# Substitutions in a minibinder against E. coli YgfM

The target is the FAD-binding PCMH-type domain of the uncharacterized Escherichia coli protein YgfM.

Target sequence: MIEQFFRPDSVEQALELKRRYQDEAVWFAGGSKLNATPTRTDKKIAISLQDLELDWVDWDNGALRIGAMSRLQPLRDARFIPAALREALGFVYSRHVRNQSTIGGEIAARQEESVLLPVLLALDAELVFGNGETLSIEDYLACPCDRLLTEIIIKDPYR

Starting minibinder: MKKIKELIKEFFPNPGIQYFLIRLVKKMTKEKAIKLLEKILKAMPEKDKKEFSKALKELIKES

All structures and binding outcomes here are computed predictions, with no experiment behind them.

## Helix 2 and the loop after helix 3

The first design changes binder Phe20 to Tyr and Leu24 to Ala, both in helix 2. Versus the starting design, it is predicted to bind far worse. Phe20 originally lies against target Glu87, Ala88, Phe91, Val115 and Val119, while Leu24 covers target Pro118 and Val119. The variant cannot be placed reliably on the target, so its contacts are unknown. Burying a hydroxyl in this mostly nonpolar patch could be costly, as could shrinking the leucine, but the two effects cannot be separated.

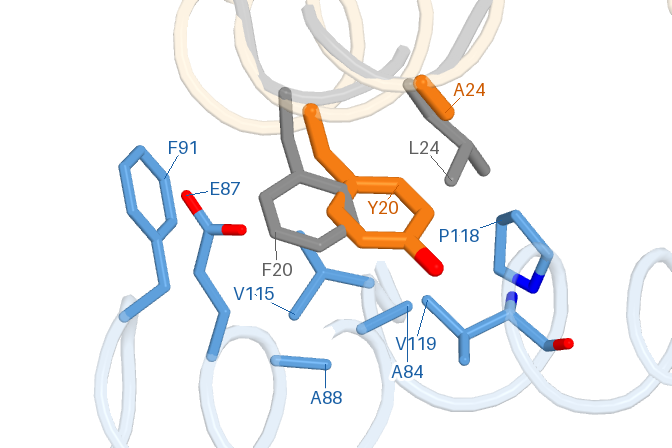
Phe20 to Tyr and Leu24 to Ala, overlaid on the starting pose, with old side chains gray, new ones orange and target residues, including Phe91, Pro118 and Val119, blue. In every panel, a dashed line is a polar contact in that particular model; some don't hold up in repeat predictions, and the text doesn't count them.

If the starting binder is given Glu46 to Met, in the loop after helix 3, it is expected to bind the target better. Glu46 has no stable partner, and Met46 only grazes target Glu112. However, binder Asp48 no longer sits close to the like charge of that glutamate. Binder Ile40 also gains target Pro118, and binder Lys42 and Ala43 gain contacts with target Glu138, while Leu24 eases away from target Val119. A less acidic loop may settle more comfortably beside this acidic surface. Met46 is carried forward.

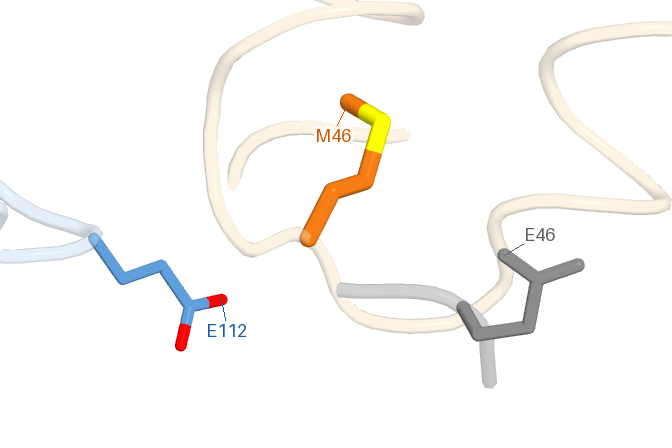
Glu46 to Met near target Glu112, with the old binder overlaid on the new pose.

Next comes Ile17 to Lys in binder helix 2, and its predicted effect on binding is favorable. Ile17 simply rests against target Glu113. Lys17 keeps that contact, reaches target Val115 and forms a hydrogen bond to the backbone of target Glu112. Lysine probably suits the site because its long hydrocarbon stem can pack while its positive tip donates a hydrogen bond in an acidic loop. Lys17 joins Met46 in the best design so far.

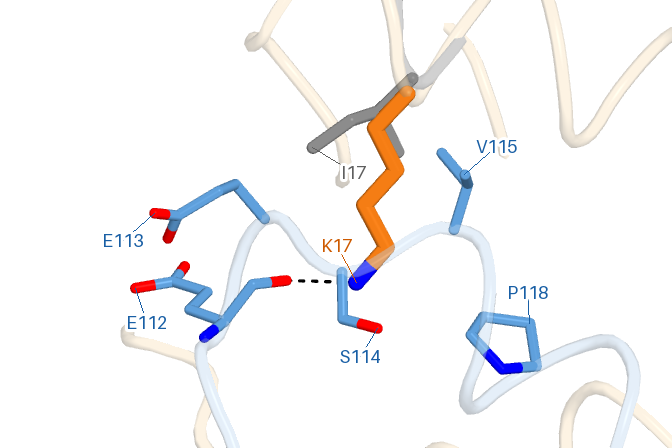
Ile17 to Lys beside target Glu112, Glu113 and Val115.

With Leu24 to Tyr on the binder, modelled binding is about level with the best design so far. Leu24 makes only glancing contact with target Ala84 and Val119 at this stage. Tyr24 lies against target Glu112, Leu117, Pro118 and Leu121, but the binder adopts a different pose. The larger ring seems to trade one arrangement for another of similar quality, and Leu24 stays.

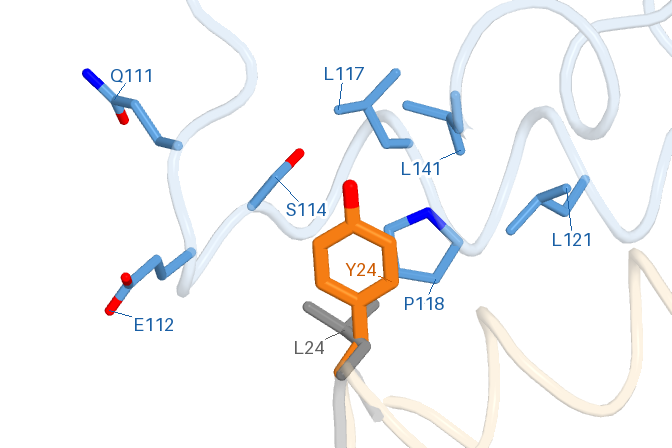
Leu24 to Tyr near target Glu112, Leu117, Pro118 and Leu121, with the old binder overlaid on the new pose.

According to the prediction, Lys17 to Asn makes the binder worse at holding the target. Asn17 touches target Glu113 and hydrogen-bonds to its backbone, but gives up the lysine's contacts with target Glu112 and Val115. New contacts from binder Asn14 to target Glu113 and from binder Leu24 to target Pro118 do not compensate. Since lysine outperforms both isoleucine and asparagine, its reach, its charge or both probably matter here. Lys17 is kept.

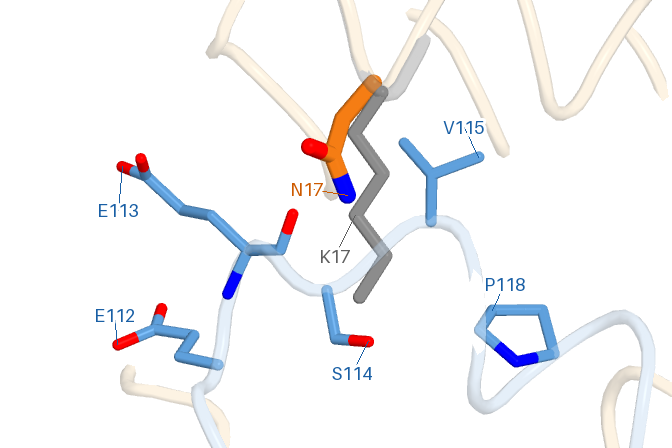
Lys17 to Asn beside target Glu112, Glu113 and Val115.

Engineered into helix 2 of the best design so far, Tyr19 to Glu roughly preserves predicted binding. Both side chains lean on target Phe91. An aromatic ring therefore seems unnecessary at this position, perhaps because the methylenes of glutamate supply enough contact. With nothing gained, Tyr19 stays.

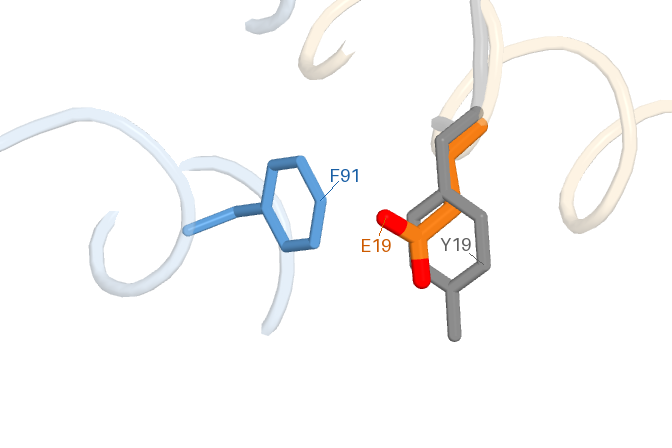
Tyr19 to Glu next to target Phe91.

Versus the best design so far, a binder with Met46 to Lys is predicted to bind about equally well. Either residue only brushes target Glu112, and the lysine forms no stable salt bridge. This suggests that the earlier gain at this loop position comes from removing glutamate more than from anything specific to methionine. Met46 is retained.

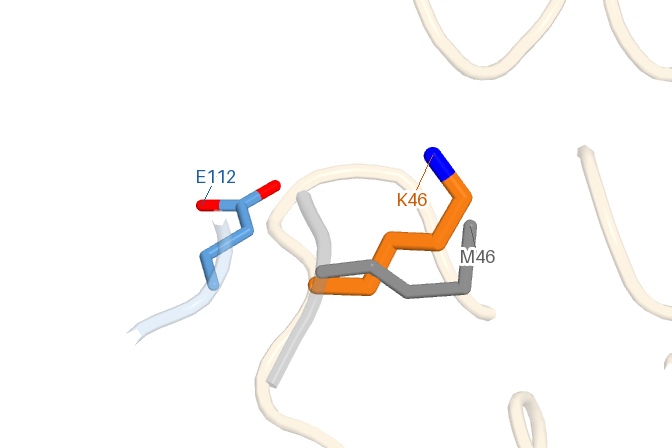
Met46 to Lys near target Glu112.

## Helix 4 and the central binding face

If the binder is given Ser53 to Ala, in helix 4, it is expected to bind much as before. Neither residue makes a lasting contact with the target. Alanine generally favors a helix more than serine does, but no such benefit shows up in the outcome, and Ser53 stays.

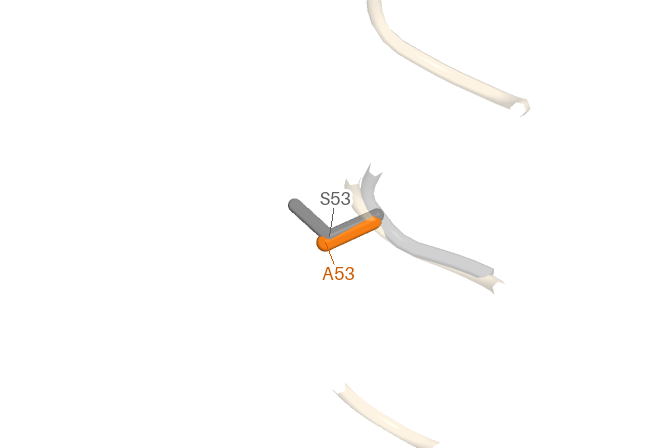
Ser53 to Ala, with no target residue near enough to be drawn.

The next design pairs Lys27 to His in binder helix 2 with Leu36 to Trp in helix 3, and the computed effect is strongly unfavorable. Lys27 forms a salt bridge with target Glu87, whereas His27 finds no stable partner. Leu36 sits against target Leu121 and Ala122. Trp36 keeps Ala122 but exchanges Leu121 for target Pro118, also hydrogen-bonding to its backbone.

Elsewhere, binder Ile40 loses target Pro118, and binder Ala43 and Pro45 lose their contacts with target Arg110. The bulky indole may displace helix 3, though the missing salt bridge could also account for the drop. Neither substitution is kept.

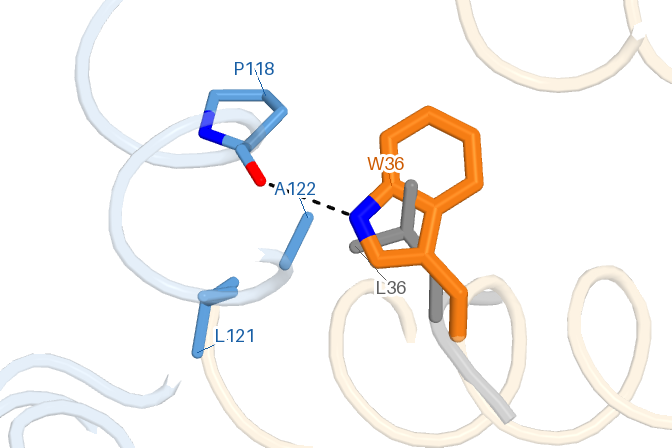
Leu36 to Trp beside target Pro118, Leu121 and Ala122.

With Leu21 to His in binder helix 2, predicted binding falls far below the best design so far. Histidine still lies against target Pro118, as leucine does, and binder Leu24 even gains packing with target Pro118 and Val119. However, binder Tyr19 leaves target Phe91, and the backbone hydrogen bond from binder Ala43 to target Arg110 disappears. A likely reason is that a polar ring is costly to bury on a nonpolar surface, even when it touches the same residue. Leu21 stays.

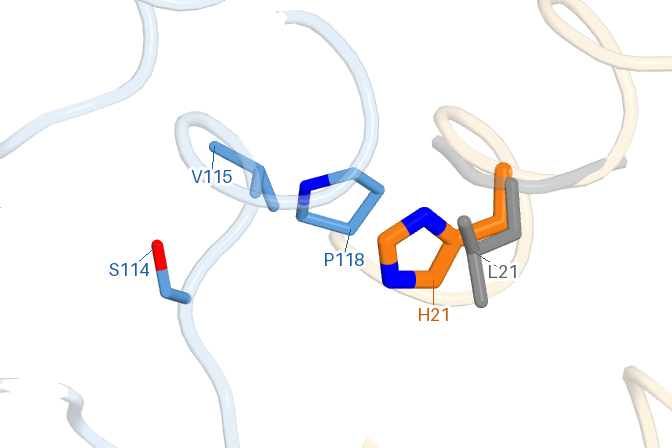
Leu21 to His near target Ser114, Val115 and Pro118.

According to the prediction, Met44 to Asn makes the binder much worse at holding the target. Although it sits in the loop after helix 3, Met44 reaches a hydrophobic patch formed by target Leu117, Pro118 and Leu121. The shorter, polar Asn44 leaves that patch and merely skims target Glu112. Binder Ala43 also loses target Glu138, and binder Pro45 loses target Arg110 and Glu112. Methionine appears to anchor this whole stretch, and it is retained.

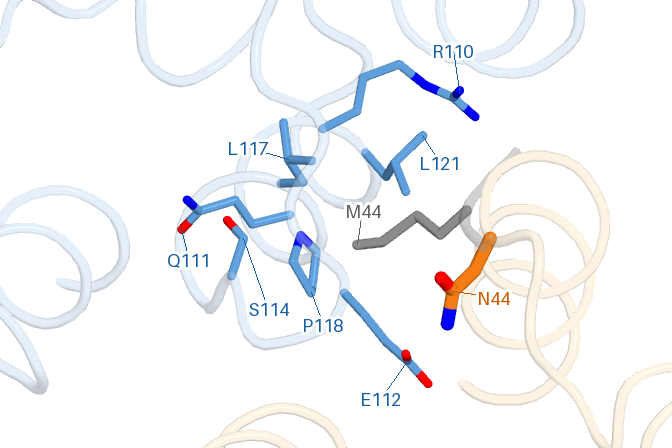
Met44 to Asn among target Glu112, Leu117, Pro118 and Leu121.

Engineered together into the best design so far, Asn14 to Phe and Phe20 to Asp greatly loosen predicted binding. In the loop before helix 2, Asn14 hardly reaches target Glu113, while Phe14 lies against both Glu112 and Glu113. Asp20 keeps target Phe91 and Val115 but loses Glu87, Ala88 and Val119.

Binder Lys17 also loses target Val115, although binder Leu24 gains target Val119 and binder Lys47 gains a backbone hydrogen bond to target Glu112. A carboxylate in a greasy pocket beside target Glu87 is the likelier culprit, but neither substitution is tested alone. Both are dropped.

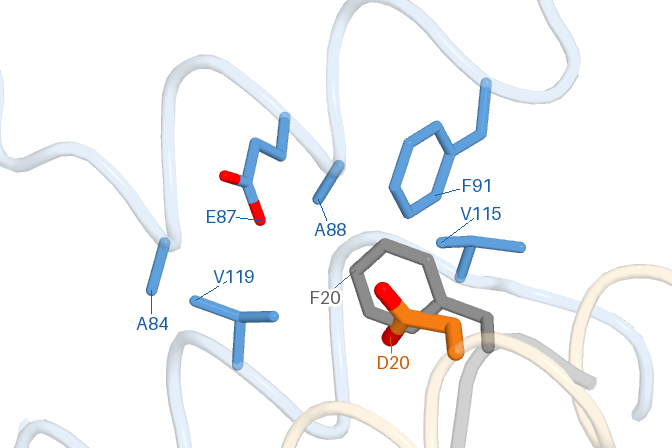
Phe20 to Asp among target Glu87, Ala88, Phe91, Val115 and Val119.

## The outer helices and the contacts of helices 2 and 3

Versus the best design so far, a binder with Glu10 to Lys in helix 1 and Glu51 to Gly in helix 4 is predicted to bind better. Neither position has a stable target contact before or after, so the contacts do not explain the gain. Making the binder less negative might help against an acidic target site, but that is conjecture, and neither substitution can be credited alone. Both are carried forward alongside Lys17 and Met46.

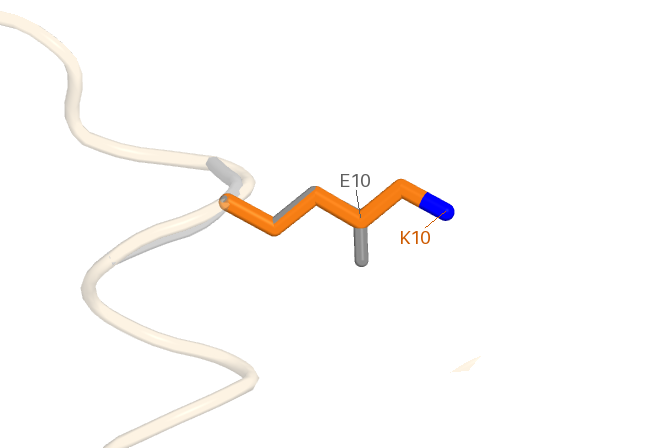
Glu10 to Lys, with no target residue near enough to be drawn.

If the binder is given Lys42 to Gly in helix 3 and Lys47 to Gly in the following loop, it is expected to bind far worse. Lys42 forms salt bridges with target Glu138 and Asp139 and rests against Glu138 and Ala142, and glycine does none of this. Binder position 47 only grazes target Glu112 either way.

Binder Met44 also slips off target Pro118 and Leu121, and binder Ala43 loses target Glu138. New packing of binder Ile40 with target Leu121, and of Met44 and Met46 with target Glu112, does not make up for it. Lost charge pairing and a more flexible backbone could both contribute. The lysines stay.

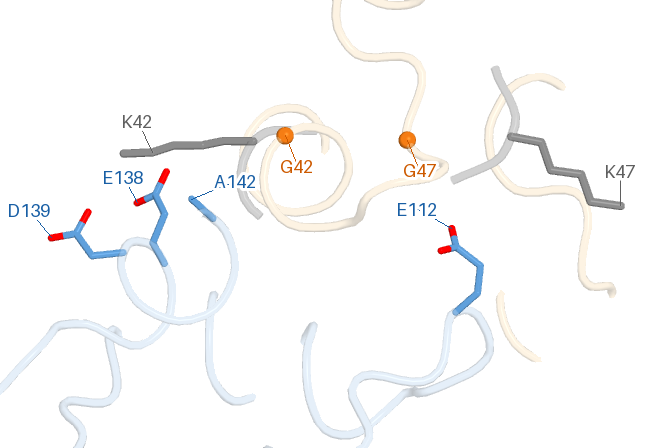
Lys42 to Gly and Lys47 to Gly, with target Glu112, Glu138, Asp139 and Ala142.

With Ala43 to Tyr at the end of binder helix 3, modelled binding is down relative to the best design so far. Ala43 tucks against target Leu121, Glu138 and Leu141 and makes a backbone hydrogen bond to target Arg110. Tyr43 adds target Ala142 but loses Leu121 and the hydrogen bond. Neighboring binder Lys42 loses its salt bridges, although binder Lys39 picks one up with target Glu138. The ring is probably too large to let the helix sit as closely, so Ala43 is kept.

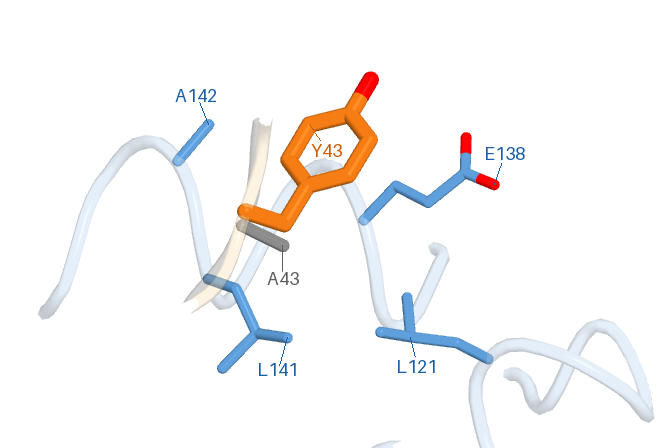
Ala43 to Tyr beside target Leu121, Glu138, Leu141 and Ala142.

Another design combines binder Leu21 to Lys with Leu36 to Arg, and the predicted effect is strongly unfavorable. Leu21 normally covers target Pro118, and Leu36 covers target Leu121 and Ala122. No dependable pose emerges for the variant, so there are no new contacts to read. Charged groups plausibly fit this nonpolar surface poorly, in line with the histidine result at position 21, though the share of each substitution is unknown. Both leucines stay.

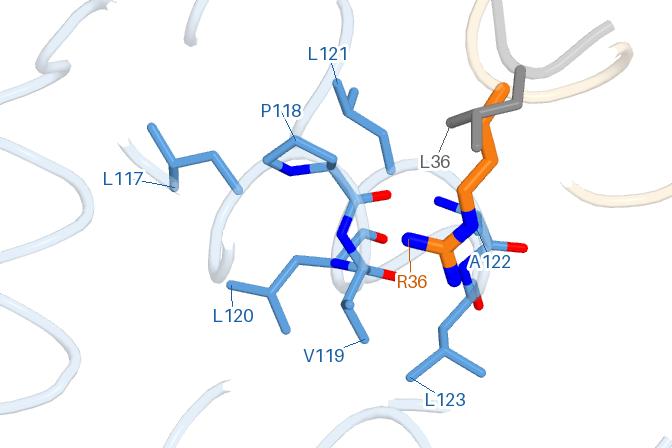
Leu36 to Arg, overlaid on the earlier pose, near target Pro118, Leu121 and Ala122.

According to the prediction, Arg23 to His in helix 2 leaves the binder about as good at holding the target. The arginine's salt bridge with target Glu87 becomes a hydrogen bond from histidine to the same residue. A polar partner seems sufficient here, possibly because binder Lys27 still pairs with that charge. Arg23 is retained.

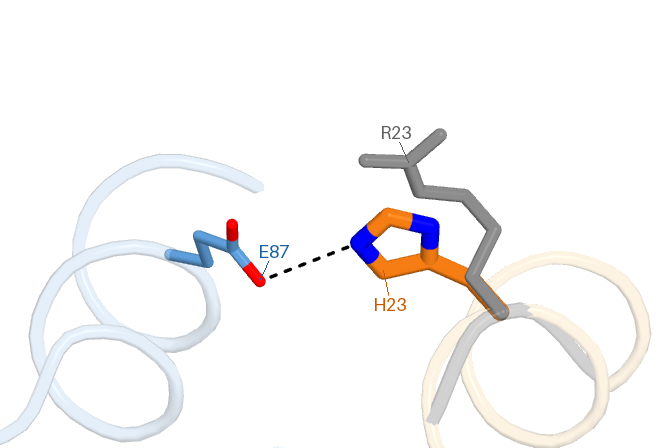
Arg23 to His next to target Glu87.

Engineered into the best design so far, Pro45 to Arg sharply weakens predicted binding. Pro45, in the loop after helix 3, rests against target Arg110 and Glu112. The variant has no trustworthy placement on the target, so any explanation is tentative. Proline may hold the loop in a shape that presents binder Met44, and an arginine could also be repelled by target Arg110. Pro45 stays.

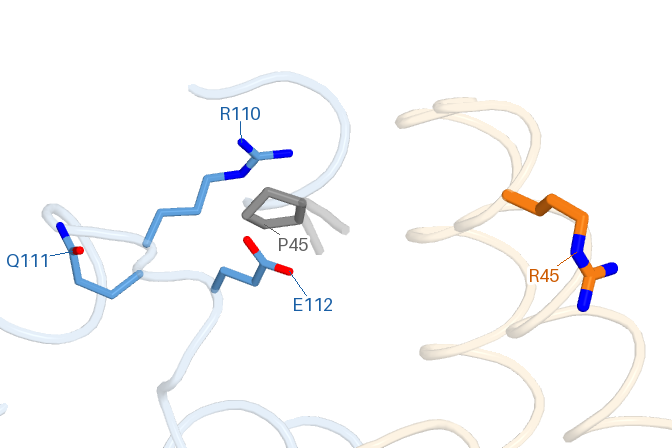
Pro45 to Arg, overlaid on the earlier pose, near target Arg110, Gln111 and Glu112.

Versus the best design so far, a binder with Lys42 to Leu in helix 3 is predicted to bind worse. Leucine keeps the contact with target Ala142 but loses the packing against Glu138 and the salt bridges to Glu138 and Asp139. Since leucine is comfortable in a helix, this points to the value of the positive charge, which also fits the earlier design with glycine here. Lys42 is kept.

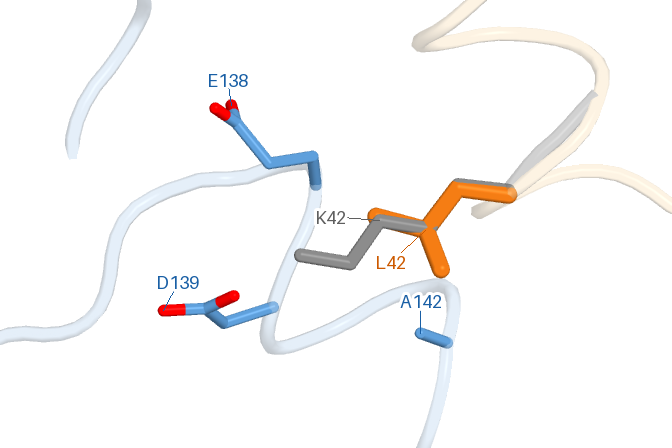
Lys42 to Leu beside target Glu138, Asp139 and Ala142.

## The whole interface

The best design overall carries Glu10 to Lys, Ile17 to Lys, Glu46 to Met and Glu51 to Gly. It is predicted to bind far better than the starting design, and its interface is modelled with confidence.

Final sequence: MKKIKELIKKFFPNPGKQYFLIRLVKKMTKEKAIKLLEKILKAMPMKDKKGFSKALKELIKES

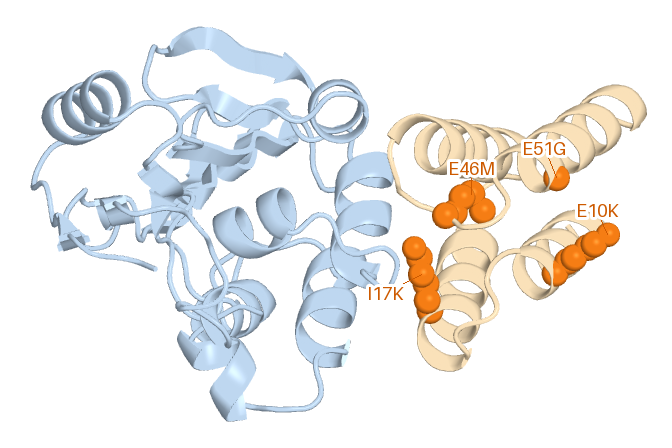
The final complex, with the target pale blue, the binder pale orange and the side chains that differ from the start as orange spheres.

The predictions favor a nonpolar center. Binder Phe20 fills the pocket around target Phe91, Val115 and Val119, while binder Leu21, Leu24, Leu36, Ile40 and Met44 cover the target helix from Leu117 to Ala122. Polar replacements at 21 and 44 are each very costly alone, whereas the evidence for 20 and 36 comes only from paired substitutions.

Around that center, they favor long, positive side chains facing the target's acids: binder Lys17 at target Glu112 and Glu113, and binder Lys42 at target Glu138 and Asp139. Binder Arg23 and Lys27 pair with target Glu87, and binder Lys39, which is never varied, pairs with target Asp124. Where binder helix 3 runs into its loop, a small Ala43 and a rigid Pro45 are preferred. Binder positions 19, 23 and 53 tolerate the substitutions tried, and 24 accepts tyrosine with a change of pose.

The things to avoid, as modelled, are polar or charged groups in the nonpolar center, bulk at 43, glutamate at 46, and giving up Lys17, Lys42 or Pro45.